Engineer: The target is an HPt domain-containing protein from Bdellovibrio bacteriovorus.

Target sequence: MAAMIVPVESKVKYLRRRDAELESLLGMIVGAELFELGKKVGHQVKGNAATFEFNDLTDLGKRLEAACLAEDGQAVQSAAQELKQKVTALLEQYS

Starting nanobody, numbered sequentially along the chain: QVQLQESGGGLVQAGGSLTLSCAVSGLSIRNLAMGWFRQAPGKEREFVAAINSGGSSTYYTDSVKGRFTISRDNAKNTVFLQMNSLKPEDTAVYYCAAGYGWPYIRRGITDVVDYWGQGTQVTVSS

Folding the sequences together gives this model.
């Protein structure tokens, strides 16, 4: 049976959205808006990165979500920075 | 529910001015990049102007530079487009757009636009 292949356009769109959200997170003042956006991004990456064949992002999504639930600003920054670096590297593969 | 509502469009003679407004409800715009796009009949939607969340940086497509000014009032949750020296070529439906990712929005990349307005018609007569 041939495997299903996720279109490159869908992968690039997914990565661009994550990149944009993470850039915003890294520039936000620590507070409720940061934790809400970070929780949303972390939850989505945890739940759907593997669908786009980005399995290596799943644990970082979990880590970002957990940091936001704990309201730990340093842990949020650390997880978001690492996730952004991986997303940027992946985007470069498709450029 | 998040809604972007444009207003201020209409019919104006060439050389005239209009101010478009985009009132946002259901979400604060303070951390969002905002932009204006337009679509003329039979053409693709094109980038017009964008402003970053803090209001310190703006970008314009070449054909509107010096004539159009984008601004924002975060306290009123509203974005504006002042359009001066209007030309018939400016005739289009104008759409307000909001999203994260200033580096993408200022280049007119719509992949990161989370919210669109319904549009307001601007018609510039010769």
């Amino acid at each position: 049976m041939a495997a299903m292949i996720v279109p490159v356009e869908s992968k690039v769109k997914y990565l661009r959205r994550r990149d944009a959200e993470l850039e915003s997170l890294l520039g936000m003042i620590v507070g409720a808006e940061l934790f809400e956006l970070g929780k949303k991004v972390g939850h989505q990456v945890k739940g759907n990165a593997a669908t786009f064949e980005f399995n290596d992002l799943t644990d970082l999504g979990k880590r970002l979500e957990a940091a936001c639930l704990a309201e730990d600003g340093q842990a949020v920054q650390s997880a978001a920075q690492e996730l952004k670096q991986k997303v940027t590297a992946l985007l470069e593969q498709y450029s | 529910q998040v809604q972007l509502q444009e207003s201020g469009g209409g019919l104006v003679q060439a050389g005239g001015s209009l101010t478009l407004s985009c009132a946002v409800s259901g979400l604060s715009i303070r951390n969002l990049a905002m932009g204006w796009f337009r679509q003329a009949p039979g053409k693709e939607r094109e980038f017009v102007a964008a402003i970053n969340s803090g209001g310190s940086s703006t970008y314009y497509t070449d054909s509107v530079k010096g004539r159009f000014t984008i601004s924002r009032d975060n306290a009123k949750n509203t974005v504006f487009l002042q359009m001066n020296s209007l030309k018939p070529e400016d005739t289009a439906v104008y759409y307000c757009a909001a999203g994260y990712g200033w580096p993408y929005i200022r280049r007119g990349i719509t992949d990161v636009v989370d919210y669109w307005g319904q549009g307001t018609q601007v018609t510039v007569s010769s």

Analyst: Every structure and outcome here is a computational prediction, with no experimental check behind it.

Engineer: Does Y100N make the nanobody stick better to the target?

Analyst: No, predicted binding is far worse. Tyr100, in the binder's CDR3 loop, rests against the target's Ala20, Glu21, Ser24 and Leu37. With asparagine there, no reliable complex emerges, probably because a small polar amide cannot cover the same helical surface as an aromatic ring. The starting design remains the current lead.

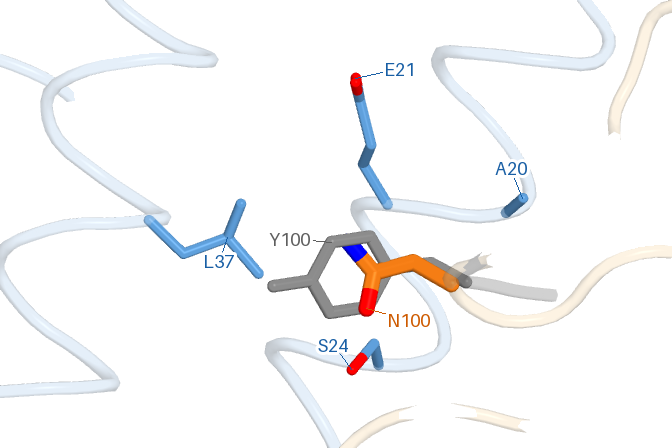
Y100N laid onto the starting pose, with the old side chain in gray, the new one in orange and the target's Ala20, Glu21, Ser24 and Leu37 in blue. The close-ups each come from a single predicted structure, whose polar contacts are dashed; the discussion ignores those that don't recur across predictions.

Engineer: Do W102Y and V113I together leave the target more firmly bound?

Analyst: Yes, far more firmly in the prediction. Both are in CDR3. Neither tryptophan nor tyrosine at 102 keeps a steady contact with the target, and both valine and isoleucine at 113 only graze the target's Arg17. The contacts don't explain the gain. The loop may hold its shape better, but neither mutation can be credited separately. Both go into the current lead.

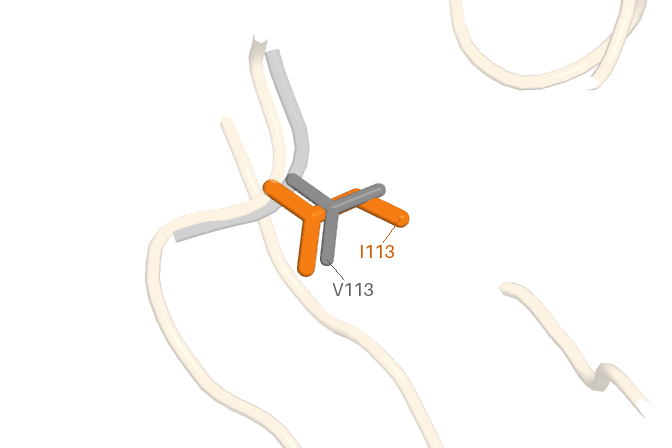
V113I in close-up, with no target residue near enough to be drawn.

Engineer: Would I113L make the binder better?

Analyst: Probably not; it looks far worse. Ile113 only brushes the target's Arg17, yet leucine leaves the binding pose uncertain. The two are equally large and similarly hydrophobic, so shape may matter: isoleucine, like the original valine, branches right beside the backbone, which could help brace CDR3. Ile113 stays.

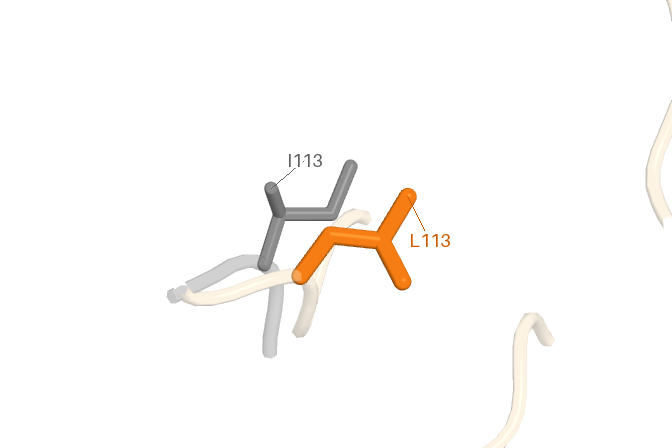
I113L laid onto the earlier pose, with no target residue near enough to be drawn.

Engineer: Does combining Y104R and D114E improve affinity?

Analyst: No, predicted affinity drops sharply. In the current lead, Tyr104 lies against the target's Arg16 and Ala20 and hydrogen bonds to its Asp19, while the binder's Asp114 forms a salt bridge with the target's Arg17. The variant has no dependable pose. Losing the ring or lengthening the acid could each be responsible, and neither change is kept.

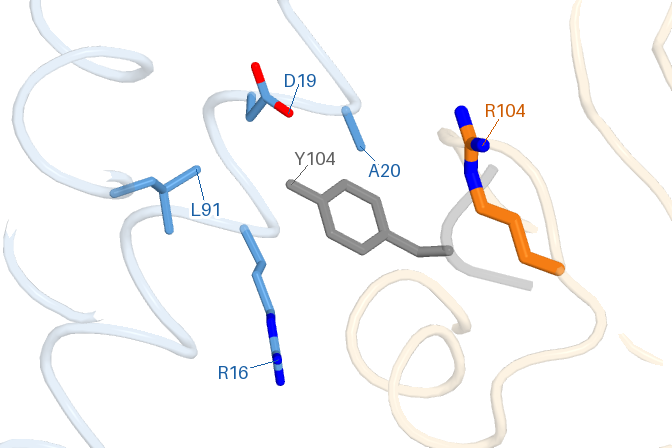
Y104R laid onto the earlier pose, near the target's Arg16, Asp19, Ala20 and Leu91.

Engineer: Does Y100R give the binder a better grip?

Analyst: No, computed binding is much worse. Tyrosine's contacts with the target's Ala20, Glu21, Ser24 and Leu37 give way to an unresolved complex. Arginine could in principle pair with Glu21, but a flexible, charged chain seems a poor substitute for a ring beside the nonpolar Ala20 and Leu37. Tyr100 stays.

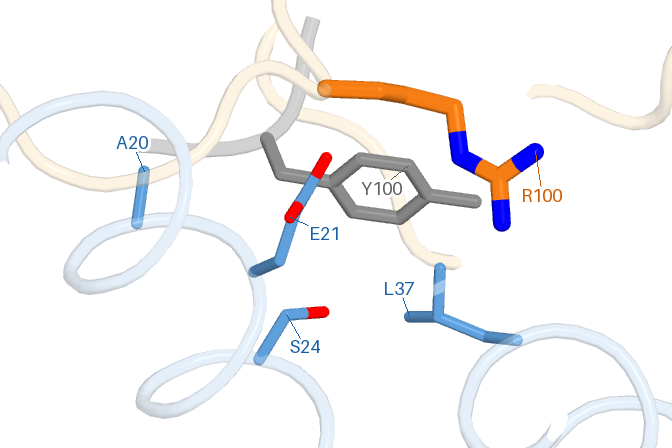
Y100R laid onto the earlier pose, beside the target's Ala20, Glu21, Ser24 and Leu37.

Engineer: With D114H, is the target held more firmly than by the current lead?

Analyst: No, it is predicted to be held far less firmly. Histidine removes the negative charge that pairs the binder's Asp114 with the target's Arg17, and no convincing pose remains. That suggests the salt bridge is an important anchor, though the bulkier ring may also fit badly. The current lead keeps its aspartate.

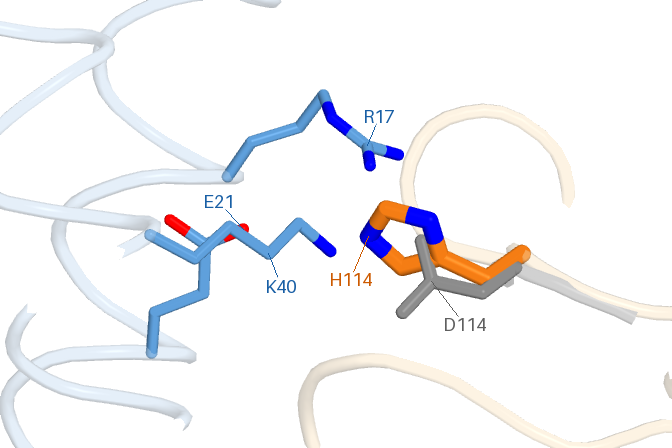
D114H laid onto the earlier pose, near the target's Arg17, Glu21 and Lys40.

Engineer: Would P103R be an improvement?

Analyst: Probably, yes; predicted binding is better. Pro103 in CDR3 has no lasting contact with the target, whereas arginine reaches the target's Glu23 and forms a salt bridge. The likely benefit is a new charge pair from a position that has no contact to give up. Arg103 joins Tyr102 and Ile113 in the current lead.

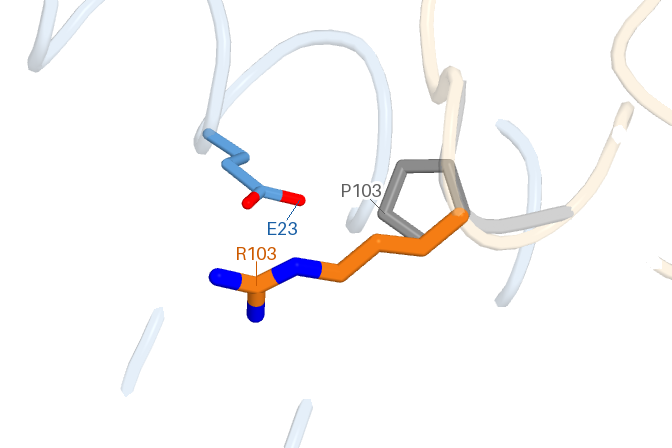
P103R in close-up with the target's Glu23.

Engineer: Does Y104K raise affinity for the target?

Analyst: No, modelled affinity falls steeply. The binder's Tyr104 sits against the target's Arg16, Asp19 and Ala20, with a hydrogen bond to Asp19. With lysine, the binder cannot be placed reliably. Although lysine could complement Asp19, it lacks the flat ring and brings positive charge near Arg16, either of which may hurt. Tyr104 is retained.

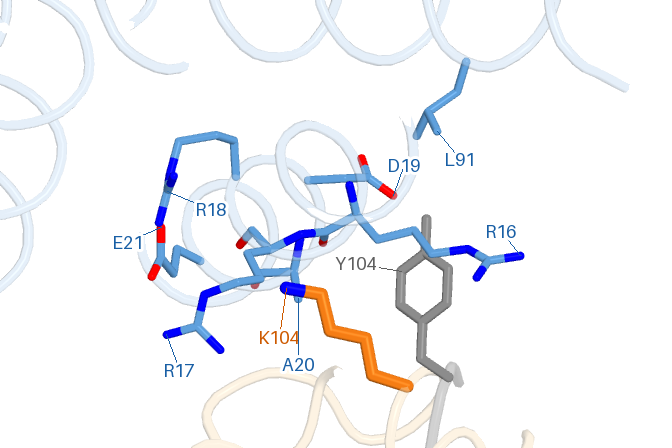
Y104K laid onto the earlier pose, with nearby target residues including Arg16, Asp19 and Ala20.

Engineer: Does S28P help the nanobody stick?

Analyst: No, predicted binding stays roughly where it is. Ser28 in the binder's CDR1 makes only glancing contact with the target's Glu33, and so does proline. This spot at the edge of the interface seems to accept a stiffer backbone without profiting from it. The current lead keeps serine.

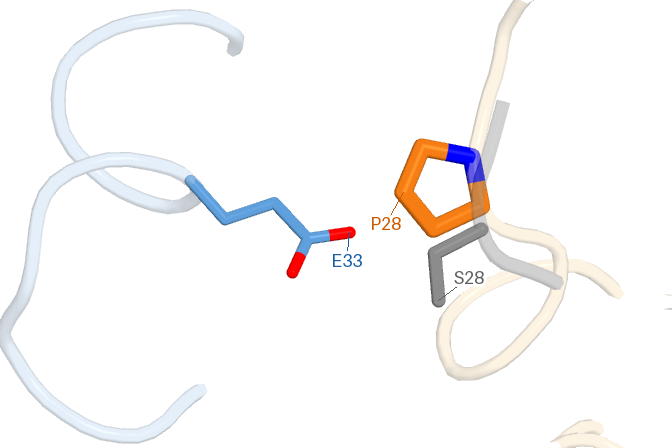
S28P in close-up with the target's Glu33.

Engineer: Do Y100H and V112D together tighten the hold on the target?

Analyst: No, the computed hold is far weaker. The binder's Tyr100 covers the target's Ala20, Glu21, Ser24 and Leu37, and its Val112 nestles against the target's Arg16 and Ala20. The variant yields no trustworthy pose. Histidine is a smaller, more polar ring, and aspartate puts a charge where a nonpolar group fitted. Either could do the damage, and both are dropped.

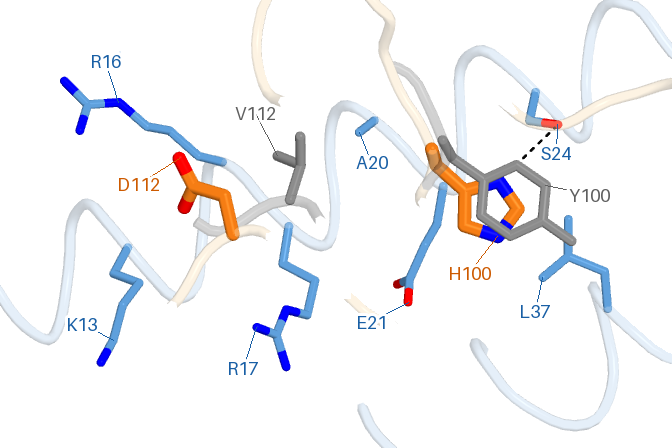
Y100H and V112D, with surrounding target residues including Arg16, Ala20, Glu21, Ser24 and Leu37.

Engineer: Would Y100V with I109Y make a better binder?

Analyst: Probably not; it looks worse. Val100 still touches the target's Ala20, Glu21 and Ser24 but no longer reaches its Leu37. Tyr109, in CDR3, leans on the target's Arg16 as isoleucine does.

Elsewhere, the binder's Asp111 loses a backbone hydrogen bond to the target's Arg17. One like-charge encounter also replaces another: the binder's Arg107 is no longer near the target's Arg16, but its Arg103 comes near the target's Lys84. Valine's shorter reach may contribute, though the two mutations cannot be separated. The current lead stands.

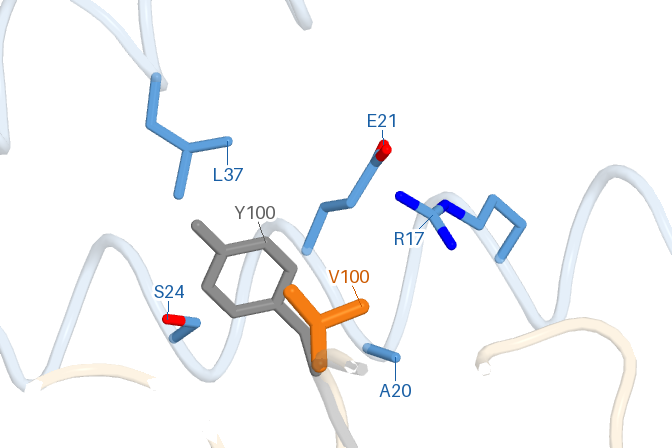
Y100V beside the target's Arg17, Ala20, Glu21, Ser24 and Leu37.

Engineer: Does I109E improve affinity?

Analyst: No, expected affinity drops a long way. The binder's Ile109 rests on the target's Arg16, and glutamate turns that contact into a salt bridge. The like-charge approach of the binder's Arg107 to Arg16 disappears too. Both changes sound favorable, so the contacts alone don't account for the loss. Perhaps nonpolar packing is worth more here than another charge pair, since the binder's Asp111 already pairs with Arg16. Ile109 stays.

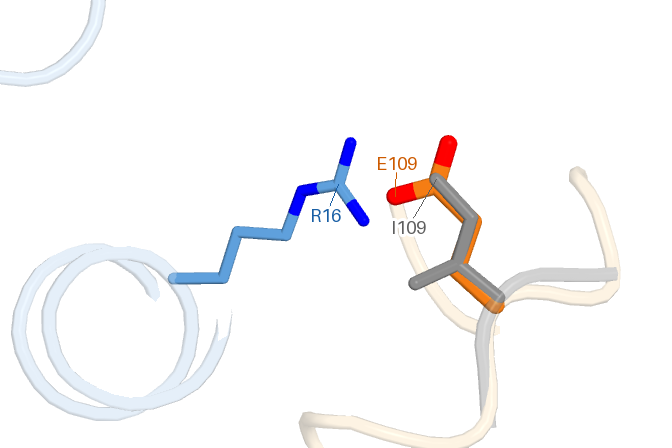
I109E in close-up with the target's Arg16.

Engineer: Do R30Y and I113D make the binder stick better?

Analyst: No, predicted binding is far worse. Arg30 in CDR1 forms a salt bridge with the target's Glu33, which tyrosine cannot reproduce. Ile113 hardly meets the target's Arg17, but aspartate introduces charge at a position already sensitive to leucine. The complex is left uncertain, and either mutation could be the cause. Neither is carried forward.

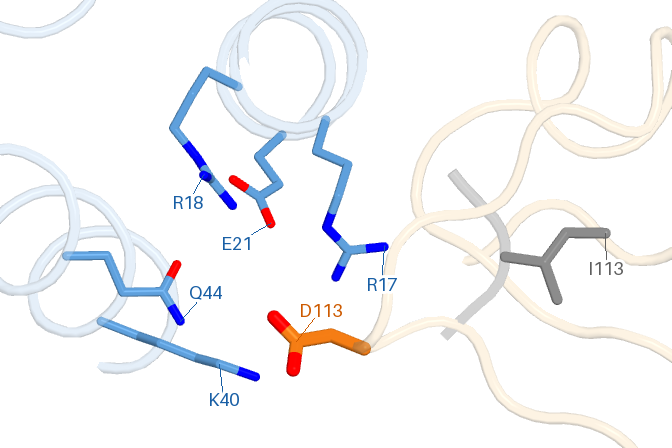
I113D laid onto the earlier pose, near the target's Arg17, Arg18, Glu21, Lys40 and Gln44.

Engineer: Does Y104E leave the target more firmly bound?

Analyst: No, much less firmly, according to the prediction. Tyrosine's packing on the target's Arg16, Asp19 and Ala20 and its hydrogen bond to Asp19 are replaced by no well-defined pose. Glutamate might attract Arg16 but would repel Asp19. Since lysine also fares badly, this site appears to prefer a neutral ring with a hydroxyl to either charge. The current lead is unchanged.

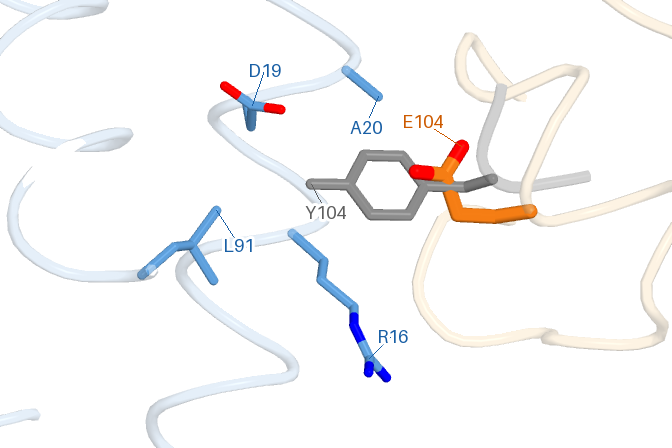
Y104E beside the target's Arg16, Asp19, Ala20 and Leu91.

Engineer: Would I109T plus D111I improve the design?

Analyst: Probably not; it looks much worse. The binder's Ile109 presses on the target's Arg16. Its Asp111 touches the target's Lys13 and Arg16, forms a salt bridge with Arg16 and makes a backbone hydrogen bond to Arg17. No reliable pose survives the pair. Threonine offers less nonpolar surface and isoleucine removes an acid from a basic patch, so both are plausible causes. Neither is kept.

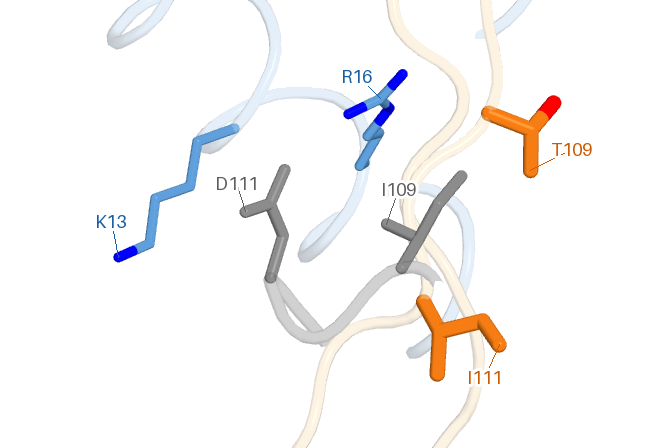
D111I and I109T laid onto the earlier pose, beside the target's Lys13 and Arg16.

Engineer: Does pairing I109E with D114E increase affinity?

Analyst: No, computed affinity is far lower. Where Ile109 packs against the target's Arg16, Glu109 now only skims it. The binder's Glu114 keeps aspartate's salt bridge to the target's Arg17 and adds one to Lys40, but also approaches the target's negatively charged Glu21. The binder's Arg103 gains a salt bridge with the target's Asp19 while coming close to its positively charged Lys84.

The added charge pairs thus come with possible repulsions. I109E alone is already strongly unfavorable, so the effect of D114E remains unclear. The current lead takes neither.

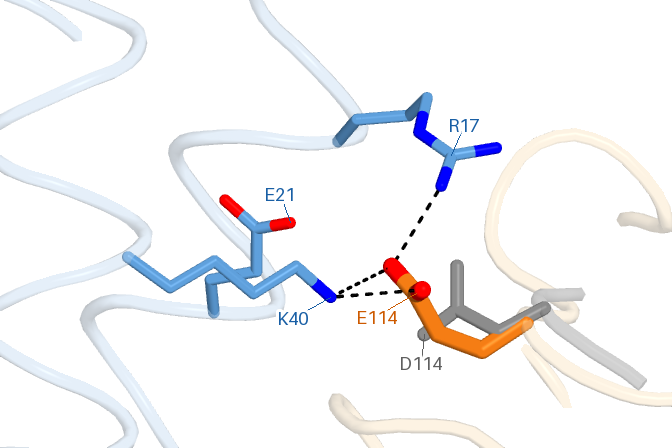
D114E among the target's Arg17, Glu21 and Lys40.

Engineer: Do Y100I and I113N give better binding?

Analyst: No, modelled binding is much poorer. The binder loses the ring spanning the target's Ala20, Glu21, Ser24 and Leu37, along with the branched nonpolar side chain that grazes the target's Arg17, and its placement becomes unreliable. Isoleucine may be too short at 100, or asparagine may unsettle the loop at 113. Both mutations are discarded.

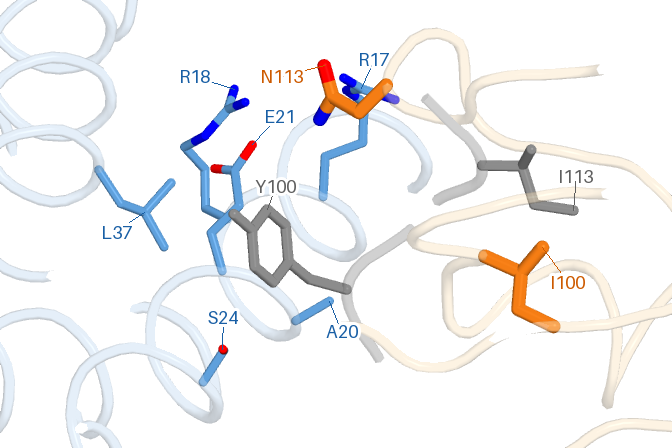
Y100I and I113N laid onto the earlier pose, near target residues including Arg17, Ala20, Glu21, Ser24 and Leu37.

Engineer: With S28D and Y100G, is the target bound more firmly?

Analyst: No, far less firmly in the prediction, and without a dependable pose. The binder's Ser28 only brushes the target's Glu33, though aspartate would put a like charge nearby. Glycine at 100 leaves no side chain to cover the target's Ala20, Glu21, Ser24 and Leu37. The other Tyr100 variants make that loss the likelier cause, but S28D is not seen alone. The current lead stays as it is.

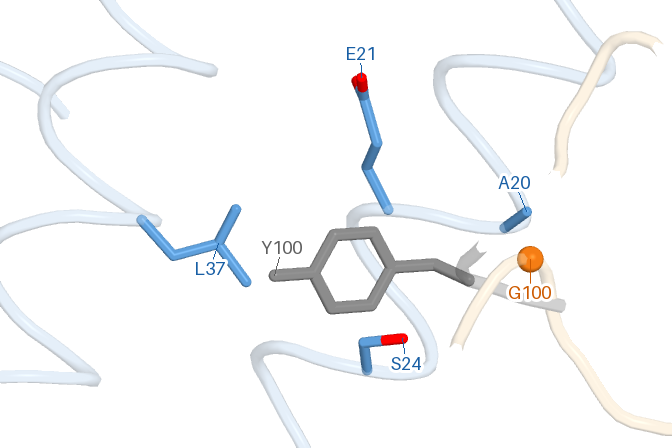
Y100G beside the target's Ala20, Glu21, Ser24 and Leu37.

Engineer: Would G101R together with D111N make the binder better?

Analyst: Probably not; it looks far worse. Gly101 in CDR3 just reaches the target's Ala20, and arginine may crowd that spot or restrict the loop. The binder's Asp111 contacts the target's Lys13, Arg16 and Arg17; asparagine has a similar shape but lacks the charge for the salt bridge to Arg16. No clear pose emerges, and the blame cannot be divided. Neither mutation is retained.

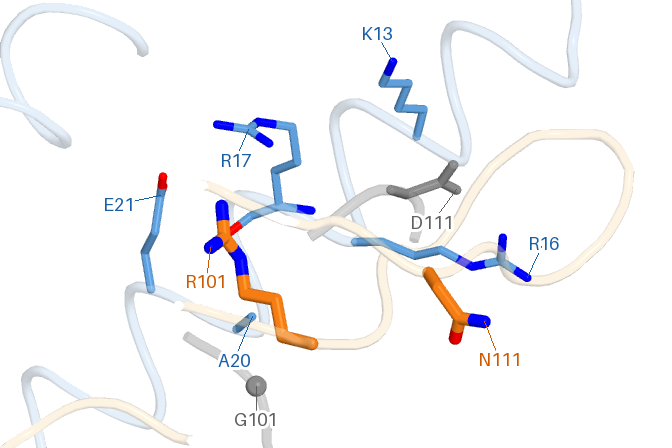
D111N and G101R laid onto the earlier pose, near the target's Lys13, Arg16, Arg17, Ala20 and Glu21.

Engineer: Which design comes out best overall?

Analyst: The one carrying W102Y, P103R and V113I. It is predicted to bind far better than the starting nanobody, and its modelled interface is confident.

Its sequence is: QVQLQESGGGLVQAGGSLTLSCAVSGLSIRNLAMGWFRQAPGKEREFVAAINSGGSSTYYTDSVKGRFTISRDNAKNTVFLQMNSLKPEDTAVYYCAAGYGYRYIRRGITDVIDYWGQGTQVTVSS

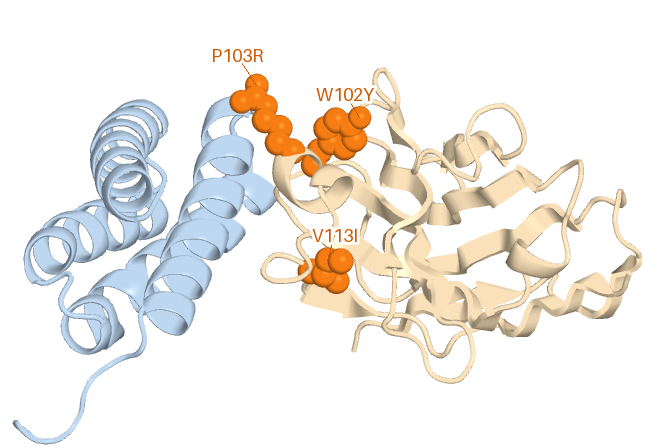
The whole final complex, with the target in pale blue, the binder in pale orange and the side chains changed by W102Y, P103R and V113I as orange spheres.

Engineer: What does this target want from a binder?

Analyst: The predictions favor a CDR3 that covers the target's helical surface with rings and nonpolar groups, supported by well-placed charges. The binder's Tyr100 spans the target's Ala20, Glu21, Ser24 and Leu37, while its Tyr104 covers the target's Arg16, Asp19 and Ala20 and hydrogen bonds to Asp19. Every variant replacing either tyrosine fares worse. The binder's Ile109 and Val112 add nonpolar packing around the target's Arg16.

For charge, the favored design pairs the binder's Asp111 with the target's Arg16, Asp114 with Arg17, and Arg103 with Glu23. In CDR1, Arg30 and Asn31 engage the target's Glu33, and Asn31 also rests on its Met28. The support for Asp114 and Arg103 comes from single mutations; that for Arg30, Asp111 and Val112 rests on contacts and paired mutations, and Asn31 is never varied. The binder's Tyr102 and Ile113 are favored as a pair despite making little contact.

The predictions argue against trading the tyrosines or Ile109 for charged side chains, removing the acid at 114, or assuming that a swap as mild as I113L is harmless. They favor adding a complementary charge from an unengaged position while leaving the existing packing intact.